Client: The target is a bacterial cytochrome: MRFIVGVMGPAKAKKKDLDNARVLGEFIARRGWVVLTGGRDVGVMDAACEGAKRVGGSLTVGIMPTAKDKVSRHVDVPIITEMGSGRNNINVLTSDVVVACGLGGSGTVSEVALAVKAGKPVILVEASPADVAFFRKLGKRLVSAASSPEEAIELIMKQMGGGKRRPKPEEPVEYDDLAL
The starting minibinder is: NDEETDERLDAIVVAAHIAMKARGEDVDDPDEYSGVTPEDGRRAEYLIFHGSLEELRSFIAEVLQ

Predicted complex (target, then binder):
Amino acid sequence: MRFIVGVMGPAKAKKKDLDNARVLGEFIARRGWVVLTGGRDVGVMDAACEGAKRVGGSLTVGIMPTAKDKVSRHVDVPIITEMGSGRNNINVLTSDVVVACGLGGSGTVSEVALAVKAGKPVILVEASPADVAFFRKLGKRLVSAASSPEEAIELIMKQMGGGKRRPKPEEPVEYDDLAL
Amino acid sequence: NDEETDERLDAIVVAAHIAMKARGEDVDDPDEYSGVTPEDGRRAEYLIFHGSLEELRSFIAEVLQ
Repeated sequence: MRFIVGVMGPAKAKKKDLDNARVLGEFIARRGWVVLTGGRDVGVMDAACEGAKRVGGSLTVGIMPTAKDKVSRHVDVPIITEMGSGRNNINVLTSDVVVACGLGGSGTVSEVALAVKAGKPVILVEASPADVAFFRKLGKRLVSAASSPEEAIELIMKQMGGGKRRPKPEEPVEYDDLAL
Repeated sequence: NDEETDERLDAIVVAAHIAMKARGEDVDDPDEYSGVTPEDGRRAEYLIFHGSLEELRSFIAEVLQ
């Protein structure tokens, strides 16, 4: 299975968070990792997938809150849940690591809390010292801060298992095992 | 995570959903949050970062009855 990076962030995002998300998505894709988002065509969700699609062979997955929400045009695989905010736990549990580009709004705050509860590594990109302190108190060693997308990738590679081998989806299935 | 931390994380998630509902966002159980007011949303955001666990849990119980 491919390594999965959940990229979280506000729908109404500051420019810096959008820029970070876009660069992060590209870097994730260059590693052959999956970009996983909330799938909507706004904010960090859209920017991360946009960045990833600049790389040939990239894979983007969007876990959509409802059937009526517009899917980012940069999502390869939309998964329609009709669970509203409840879909955030699918995002978190599916991710090998969670990266937040911006903590504006309570939606991203809930996703970070869910990640800590699930024992998932969390990286806060360019977050305020107060936000970092708050979440590190709750998540301790699970929560890391990065000053840039580049640093976030380095943390994943060195400390969070991003370099470990995973079974690739293109491994062949034996024809005899298919009982044709 | 210890038990108190897990309880606080659960409370943060619910309070965040109260704040999301107060802004008109879709939440996982909209009937449970149907009575949420704009003031409840503001209180939720404040208590997430500044309230004790007891204050946060009491607030949630009051809003969601």
Where do they meet?

Consultant: The binder's first helix lies along target helices bearing Ser106, Ala113, Lys117, Phe134 and Leu138. The following loop reaches target Ser85, and binder Phe49 meets target Phe134. Numbers above 65 belong to the target, and lower ones to the binder unless I say otherwise. Every structure and outcome here is computed, with no lab measurement.

Client: Thr5 grazes Leu138, and Ser34 has no steady contact. Is the Thr5Ile/Ser34Ala design predicted to lose affinity?

Consultant: No, it gains predicted affinity and becomes the current lead. Ile5 packs against Leu138, and Asp2 forms a salt bridge with Lys140, though Asn1 loses its hydrogen bond to Val116. Hydrophobic packing probably helps, but neither substitution is isolated.

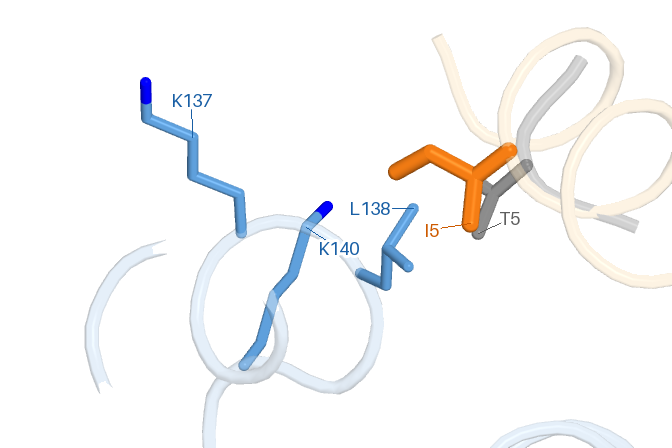
Thr5Ile near Lys137, Leu138 and Lys140, with the old side chain gray, the new one orange and target residues blue. The close-ups each come from a single predicted structure, whose polar contacts are dashed; a bond that most other predictions lack is treated as absent in the text.

Client: Asp28 touches Gly86, and its backbone hydrogen-bonds to Ser85. Does Asp28Pro improve predicted binding?

Consultant: No, it makes it far worse. Pro28 touches both residues, but that bond disappears and His17 and Met20 stop packing on Ser85. Proline's rigid backbone, which lacks an amide hydrogen, is the likely cause.

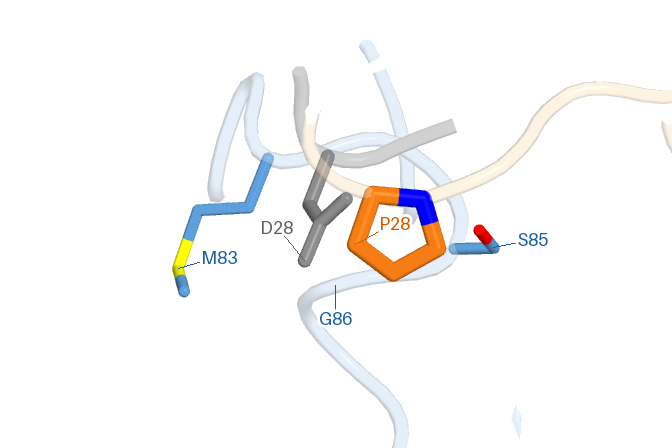
Asp28Pro beside Met83, Ser85 and Gly86.

Client: Leu9 contacts Ala113, Val116, Lys117 and Leu138; Ile12 contacts Ala113 and Phe134; Phe49 contacts Val109 and Phe134. If I introduce Leu9Ala/Ile12Lys/Phe49Tyr, does predicted binding go down?

Consultant: Yes, sharply, and no reliable pose emerges. Shrinking one hydrophobic residue while adding a charge and a hydroxyl probably spoils this oily patch.

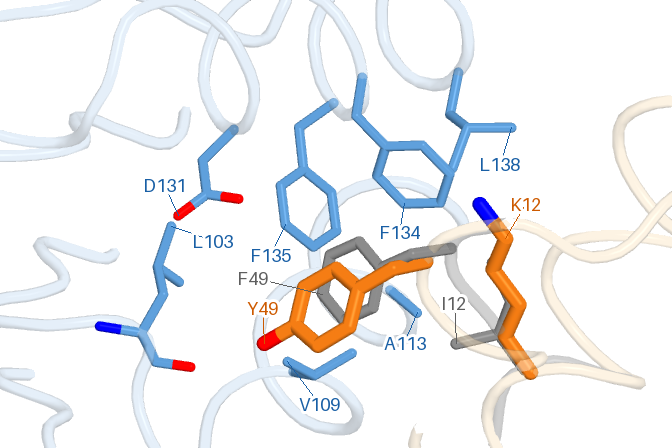
Phe49Tyr and Ile12Lys, laid onto the earlier pose, near Val109, Ala113 and Phe134.

Client: Met20 rests on Ser85 and Gly107. Asp26 touches Thr66, lies near the like-charged Asp69 and bonds backbone to backbone with Ser85. Ile48 brushes Val109 and Phe134. Does Met20Tyr/Asp26His/Ile48Met lose predicted affinity?

Consultant: Yes, a great deal. Tyr20 adds Ser106 and a hydrogen bond to Asn88, His26 keeps the backbone bond, and Met48 reaches Ser106. However, His17's packing and Asp28's bond to Ser85 go. Tyrosine may crowd the site, though the other substitutions could contribute.

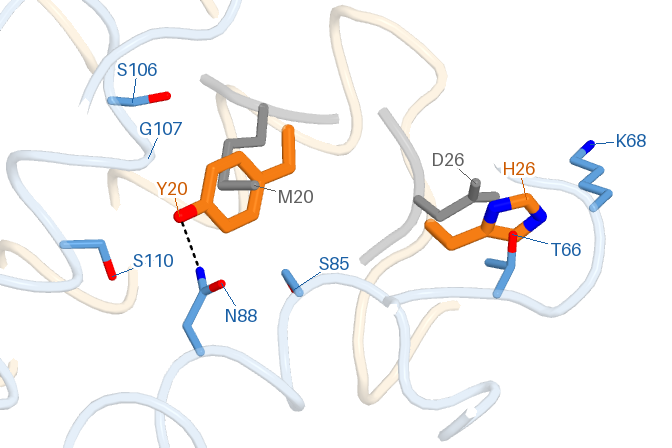
Met20Tyr and Asp26His among Thr66, Ser85, Asn88 and Ser106.

Client: Back to Asp28, with its Gly86 contact and backbone bond to Ser85. Is Asp28Phe expected to improve binding?

Consultant: No, it's predicted to be roughly neutral. Phe28 keeps the bond, and Val27 now packs on Ser85. Considering the proline result, the backbone seems to matter more here than the side chain.

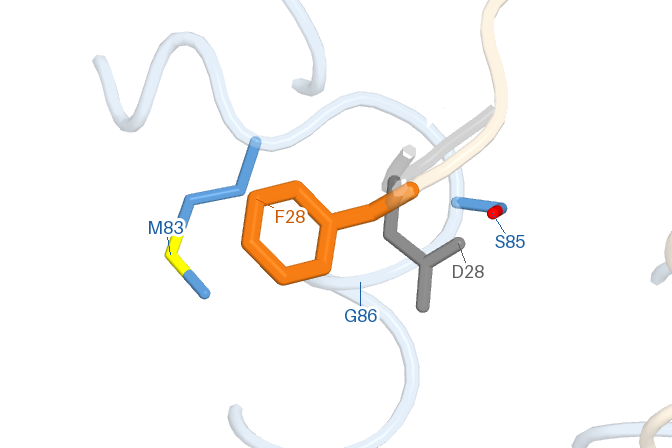
Asp28Phe beside Met83, Ser85 and Gly86.

Client: Met20 lies against Ser85 and Gly107. If I introduce Met20Trp, does modelled binding go down?

Consultant: Yes, it drops steeply. The pose shifts, Trp20 meets Ser106 and Val109 instead, and Asp26 lets go of Thr66 and Ser85. The double ring is probably too bulky for methionine's space.

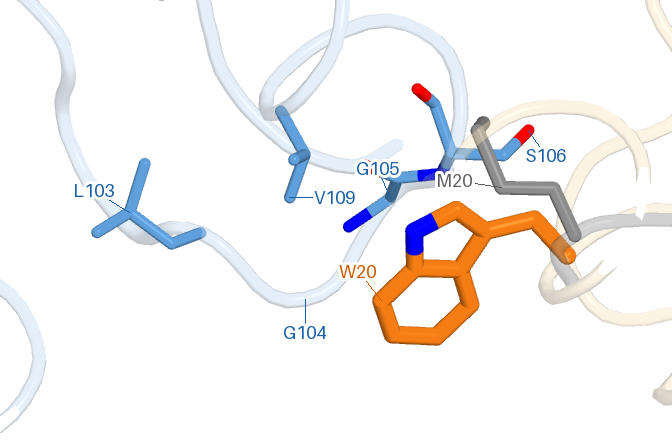
Met20Trp near Ser106 and Val109, with the old binder laid onto the new pose.

Client: Ile5 packs against Leu138. Is the Ile5Tyr design predicted to lose affinity?

Consultant: Yes, predicted affinity falls heavily. Tyr5 still touches Leu138 and hydrogen-bonds to its backbone, but the Asp2–Lys140 and Asp6–Lys117 salt bridges go, as does Ile12's contact with Phe134. Accommodating the ring may disturb the helix's fit.

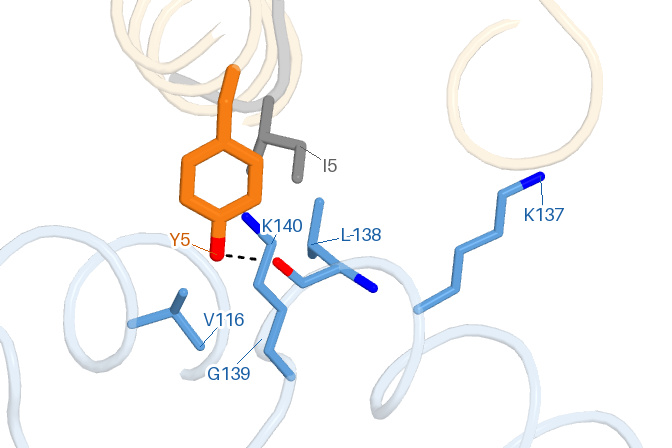
Ile5Tyr near Val116, Leu138 and Lys140.

Client: Met20 contacts Ser85 and Gly107, while Arg23 hydrogen-bonds to Ser106. Does Met20Ala/Arg23Val improve predicted binding?

Consultant: No, it makes it worse. Ala20 only skims Ser106, Val23 has no lasting contact, and His17's packing and Asp28's bond to Ser85 are lost. Alanine may leave a gap, although its effect isn't separated from valine's.

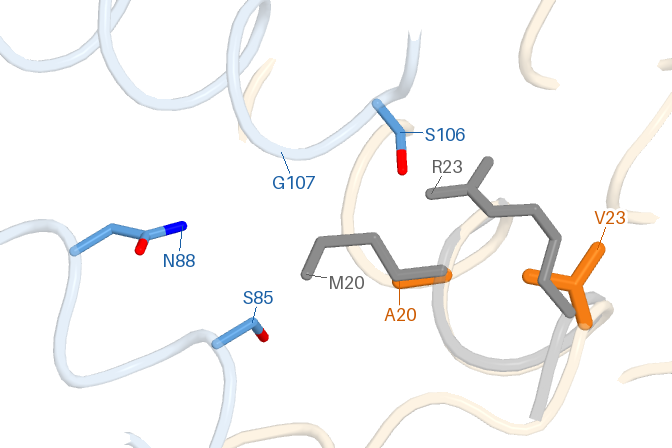
Met20Ala and Arg23Val near Ser85, Ser106 and Gly107.

Client: Ala16 sits against Ser106 and Ser110. Val27 grazes Met83, Gly84 and Ser85, and Glu45 grazes Ser106. With Ala16Met/Val27Ala/Glu45Val, does predicted binding go down?

Consultant: Yes, a long way. The binder shifts, leaving Met16 and Ala27 without steady contacts and placing Val45 on Phe134 and Leu138. Perhaps methionine cannot fit where alanine does.

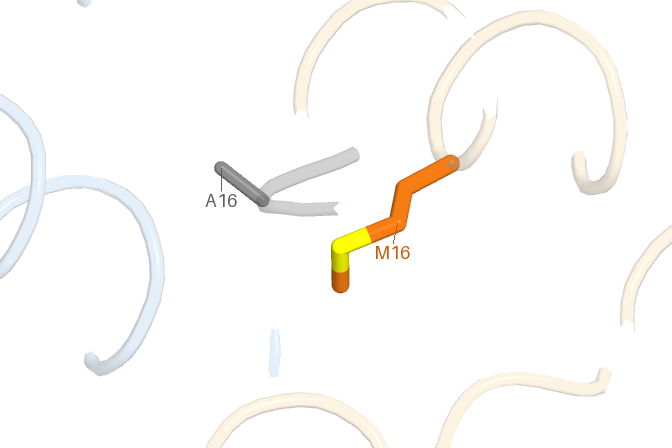
Ala16Met, with the old binder laid onto the new pose and no target residue close enough to draw.

Client: His17 packs against Ser85 and hydrogen-bonds to it. Does His17Asn lose predicted affinity?

Consultant: No, it gains, and this design becomes the current lead. Asn17 keeps the hydrogen bond without the packing. A compact amide may suit this polar spot better than a ring.

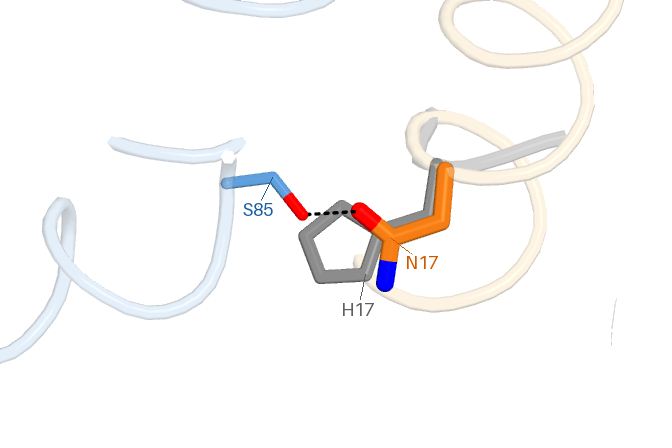
His17Asn beside Ser85.

Client: Arg23 hydrogen-bonds to Ser106, while Ala11 and Pro38 make no steady target contact. Is Ala11Leu/Arg23Asn/Pro38Glu expected to improve binding?

Consultant: Yes, the prediction improves, and all three carry forward into the current lead. None of the new residues steadily touches the target. Phe49 gains Phe135, and Asp28 leaves Gly86. The contacts don't clearly explain the gain, but Arg23's bond appears dispensable.

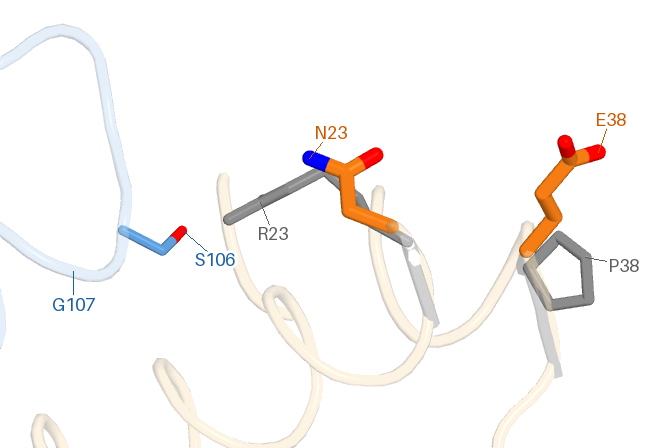
Arg23Asn and Pro38Glu, with target Ser106 and Gly107.

Client: Arg8 leans on Leu138. If I introduce Arg8Gln, does predicted binding go down?

Consultant: No, it holds steady, so the current lead stays. Gln8 also packs on Leu138, suggesting that the side chain's carbon stem matters more than its charge.

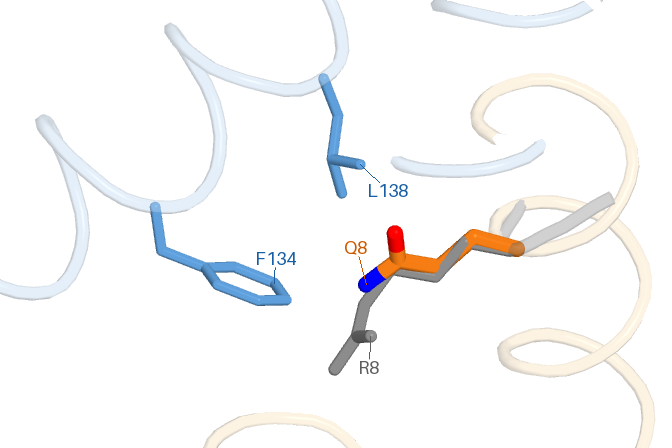
Arg8Gln near Phe134 and Leu138.

Client: Met20 still touches Ser85 and Gly107. Is the Met20Leu design predicted to lose affinity?

Consultant: No, predicted affinity is about the same, and the current lead keeps methionine. Leu20 contacts Ser106 and Gly107, and Glu25 gains a salt bridge with the target's Arg40. A medium-sized aliphatic side chain seems to fit, whereas the designs with alanine or aromatic rings fare worse.

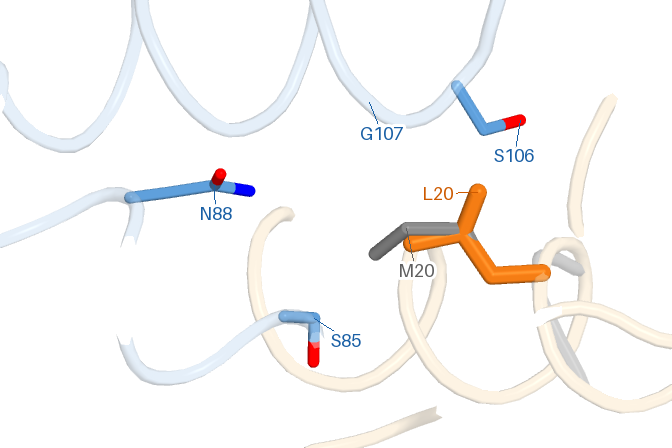
Met20Leu among Ser85, Asn88, Ser106 and Gly107.

Client: Ile5 meets Leu138, Asp10 packs and forms a salt bridge with Lys117, and Ala16 meets Ser106 and Ser110. Does Ile5Met/Asp10Glu/Ala16Ile improve modelled binding?

Consultant: No, it makes it much worse, with no trustworthy pose. Crowding at position 16 would fit the earlier Ala16Met design too, but both involve other substitutions.

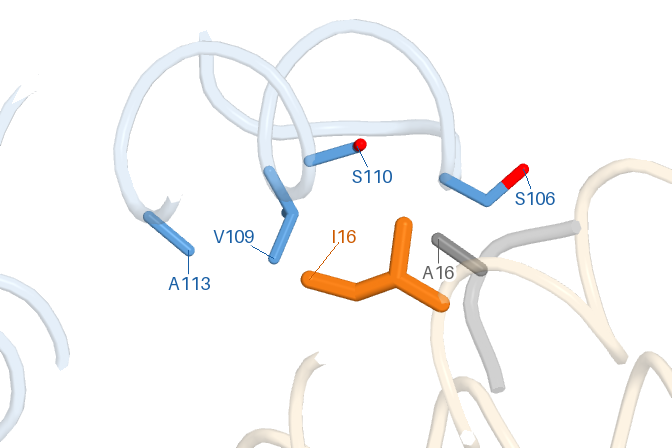
Ala16Ile near Ser106, Val109, Ser110 and Ala113.

Client: Asp6 forms a salt bridge with Lys117, Leu9 nestles among Ala113, Val116, Lys117 and Leu138, and Val27 brushes Met83 through Ser85. With Asp6Ser/Leu9Ile/Val27Asp, does predicted binding go down?

Consultant: Yes, greatly. Ser6 loses the salt bridge, Ile9 misses Leu138, Asp27 has no stable contact, and Asn17's bond to Ser85 disappears. Losses at both ends of the interface probably add up.

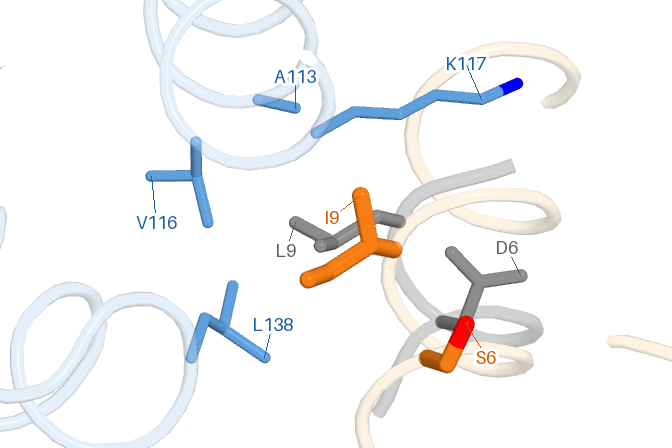
Leu9Ile and Asp6Ser near Ala113, Val116, Lys117 and Leu138.

Client: Ala19 grazes Ser106, Val27 grazes Met83 through Ser85, and Asp28's backbone bonds to Ser85. Does Ala19Ser/Val27Tyr/Asp28Glu lose predicted affinity?

Consultant: Yes, by a wide margin. Ser19 hydrogen-bonds to Ser106 and Tyr27 packs on Gly84, but Glu28 drops the Ser85 bond and only skims Lys68. Asp26 loses Thr66 and a salt bridge with Lys68. Disturbing the loop likely outweighs the new contacts.

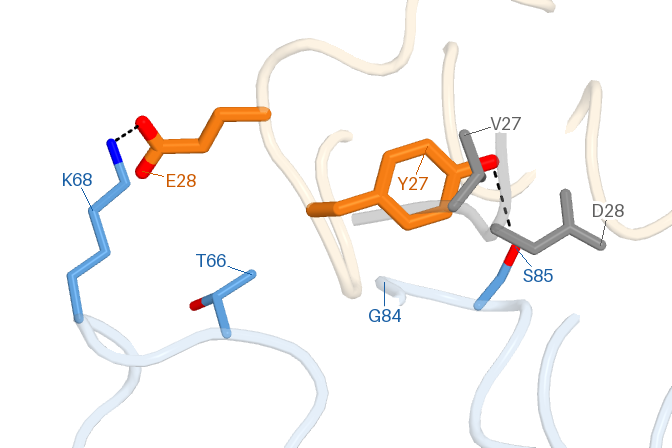
Val27Tyr and Asp28Glu near Thr66, Lys68, Gly84 and Ser85, with the old binder laid onto the new pose.

Client: Leu9 touches Ala113, Val116, Lys117 and Leu138, and Glu45 lightly touches Ser106. Does Leu9Val/Glu45Gly improve predicted binding?

Consultant: No, it makes it worse. Val9 misses Val116, Gly45 has no steady contact, and Asp6's salt bridge and Asp10's packing with Lys117 go, though Ile12 gains Leu138. Valine may be too short, and glycine may loosen the second helix.

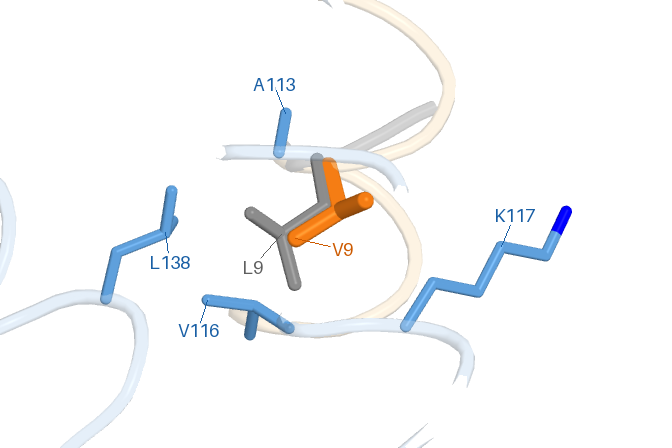
Leu9Val among Ala113, Val116, Lys117 and Leu138.

Client: Ile12 rests on Ala113 and Phe134, Ala19 brushes Ser106, and Asp28's backbone bonds to Ser85. If I introduce Ile12Val/Ala19Pro/Asp28Asn, does predicted binding go down?

Consultant: Yes, severely, and no dependable pose is found. Proline could break the first helix, and valine offers less hydrophobic surface, but their effects can't be separated.

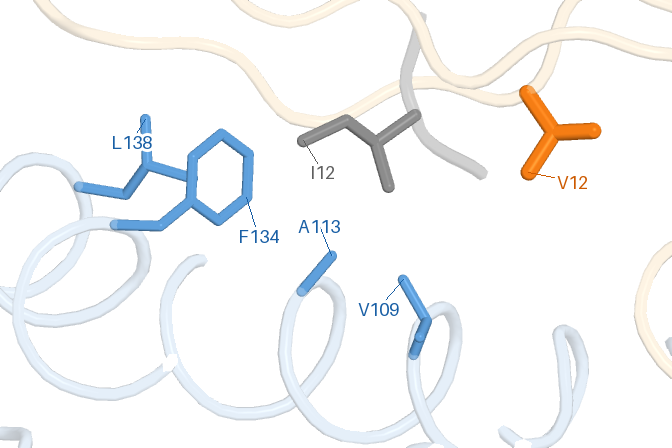
Ile12Val, laid onto the earlier pose, near Val109, Ala113, Phe134 and Leu138.

Client: Which design is best overall?

Consultant: The one carrying Thr5Ile/Ala11Leu/His17Asn/Arg23Asn/Ser34Ala/Pro38Glu, which is predicted to bind far better than the start, with a confidently modelled interface: NDEEIDERLDLIVVAANIAMKANGEDVDDPDEYAGVTEEDGRRAEYLIFHGSLEELRSFIAEVLQ

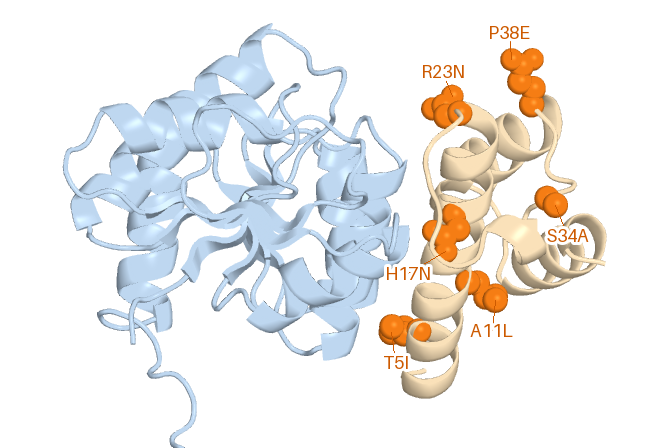
The final complex, with the target pale blue, the binder pale orange and side chains that differ from the start as orange spheres.

Client: What does this target want from a binder?

Consultant: The predictions favor hydrophobic Ile5, Leu9, Ile12, Val13 and Phe49 over the surface running from Val109 to Val116 and from Phe134 to Leu138. Acidic Asp2, Asp6 and Asp10 flank them, pairing with Lys140 and Lys117. Position 8 accepts arginine or glutamine. Toward Ser85, the predictions favor asparagine at 17, methionine or leucine at 20, and a loop that keeps its backbone bonds at 26 and 28.

They disfavor tyrosine at 5, tryptophan at 20 and proline at 28. Less certainly, since those substitutions come in combinations, they argue against enlarging Ala16, replacing Leu9 or Ile12, or putting proline in the first helix. An extra hydrogen bond seems a poor trade when it disturbs the surrounding fit.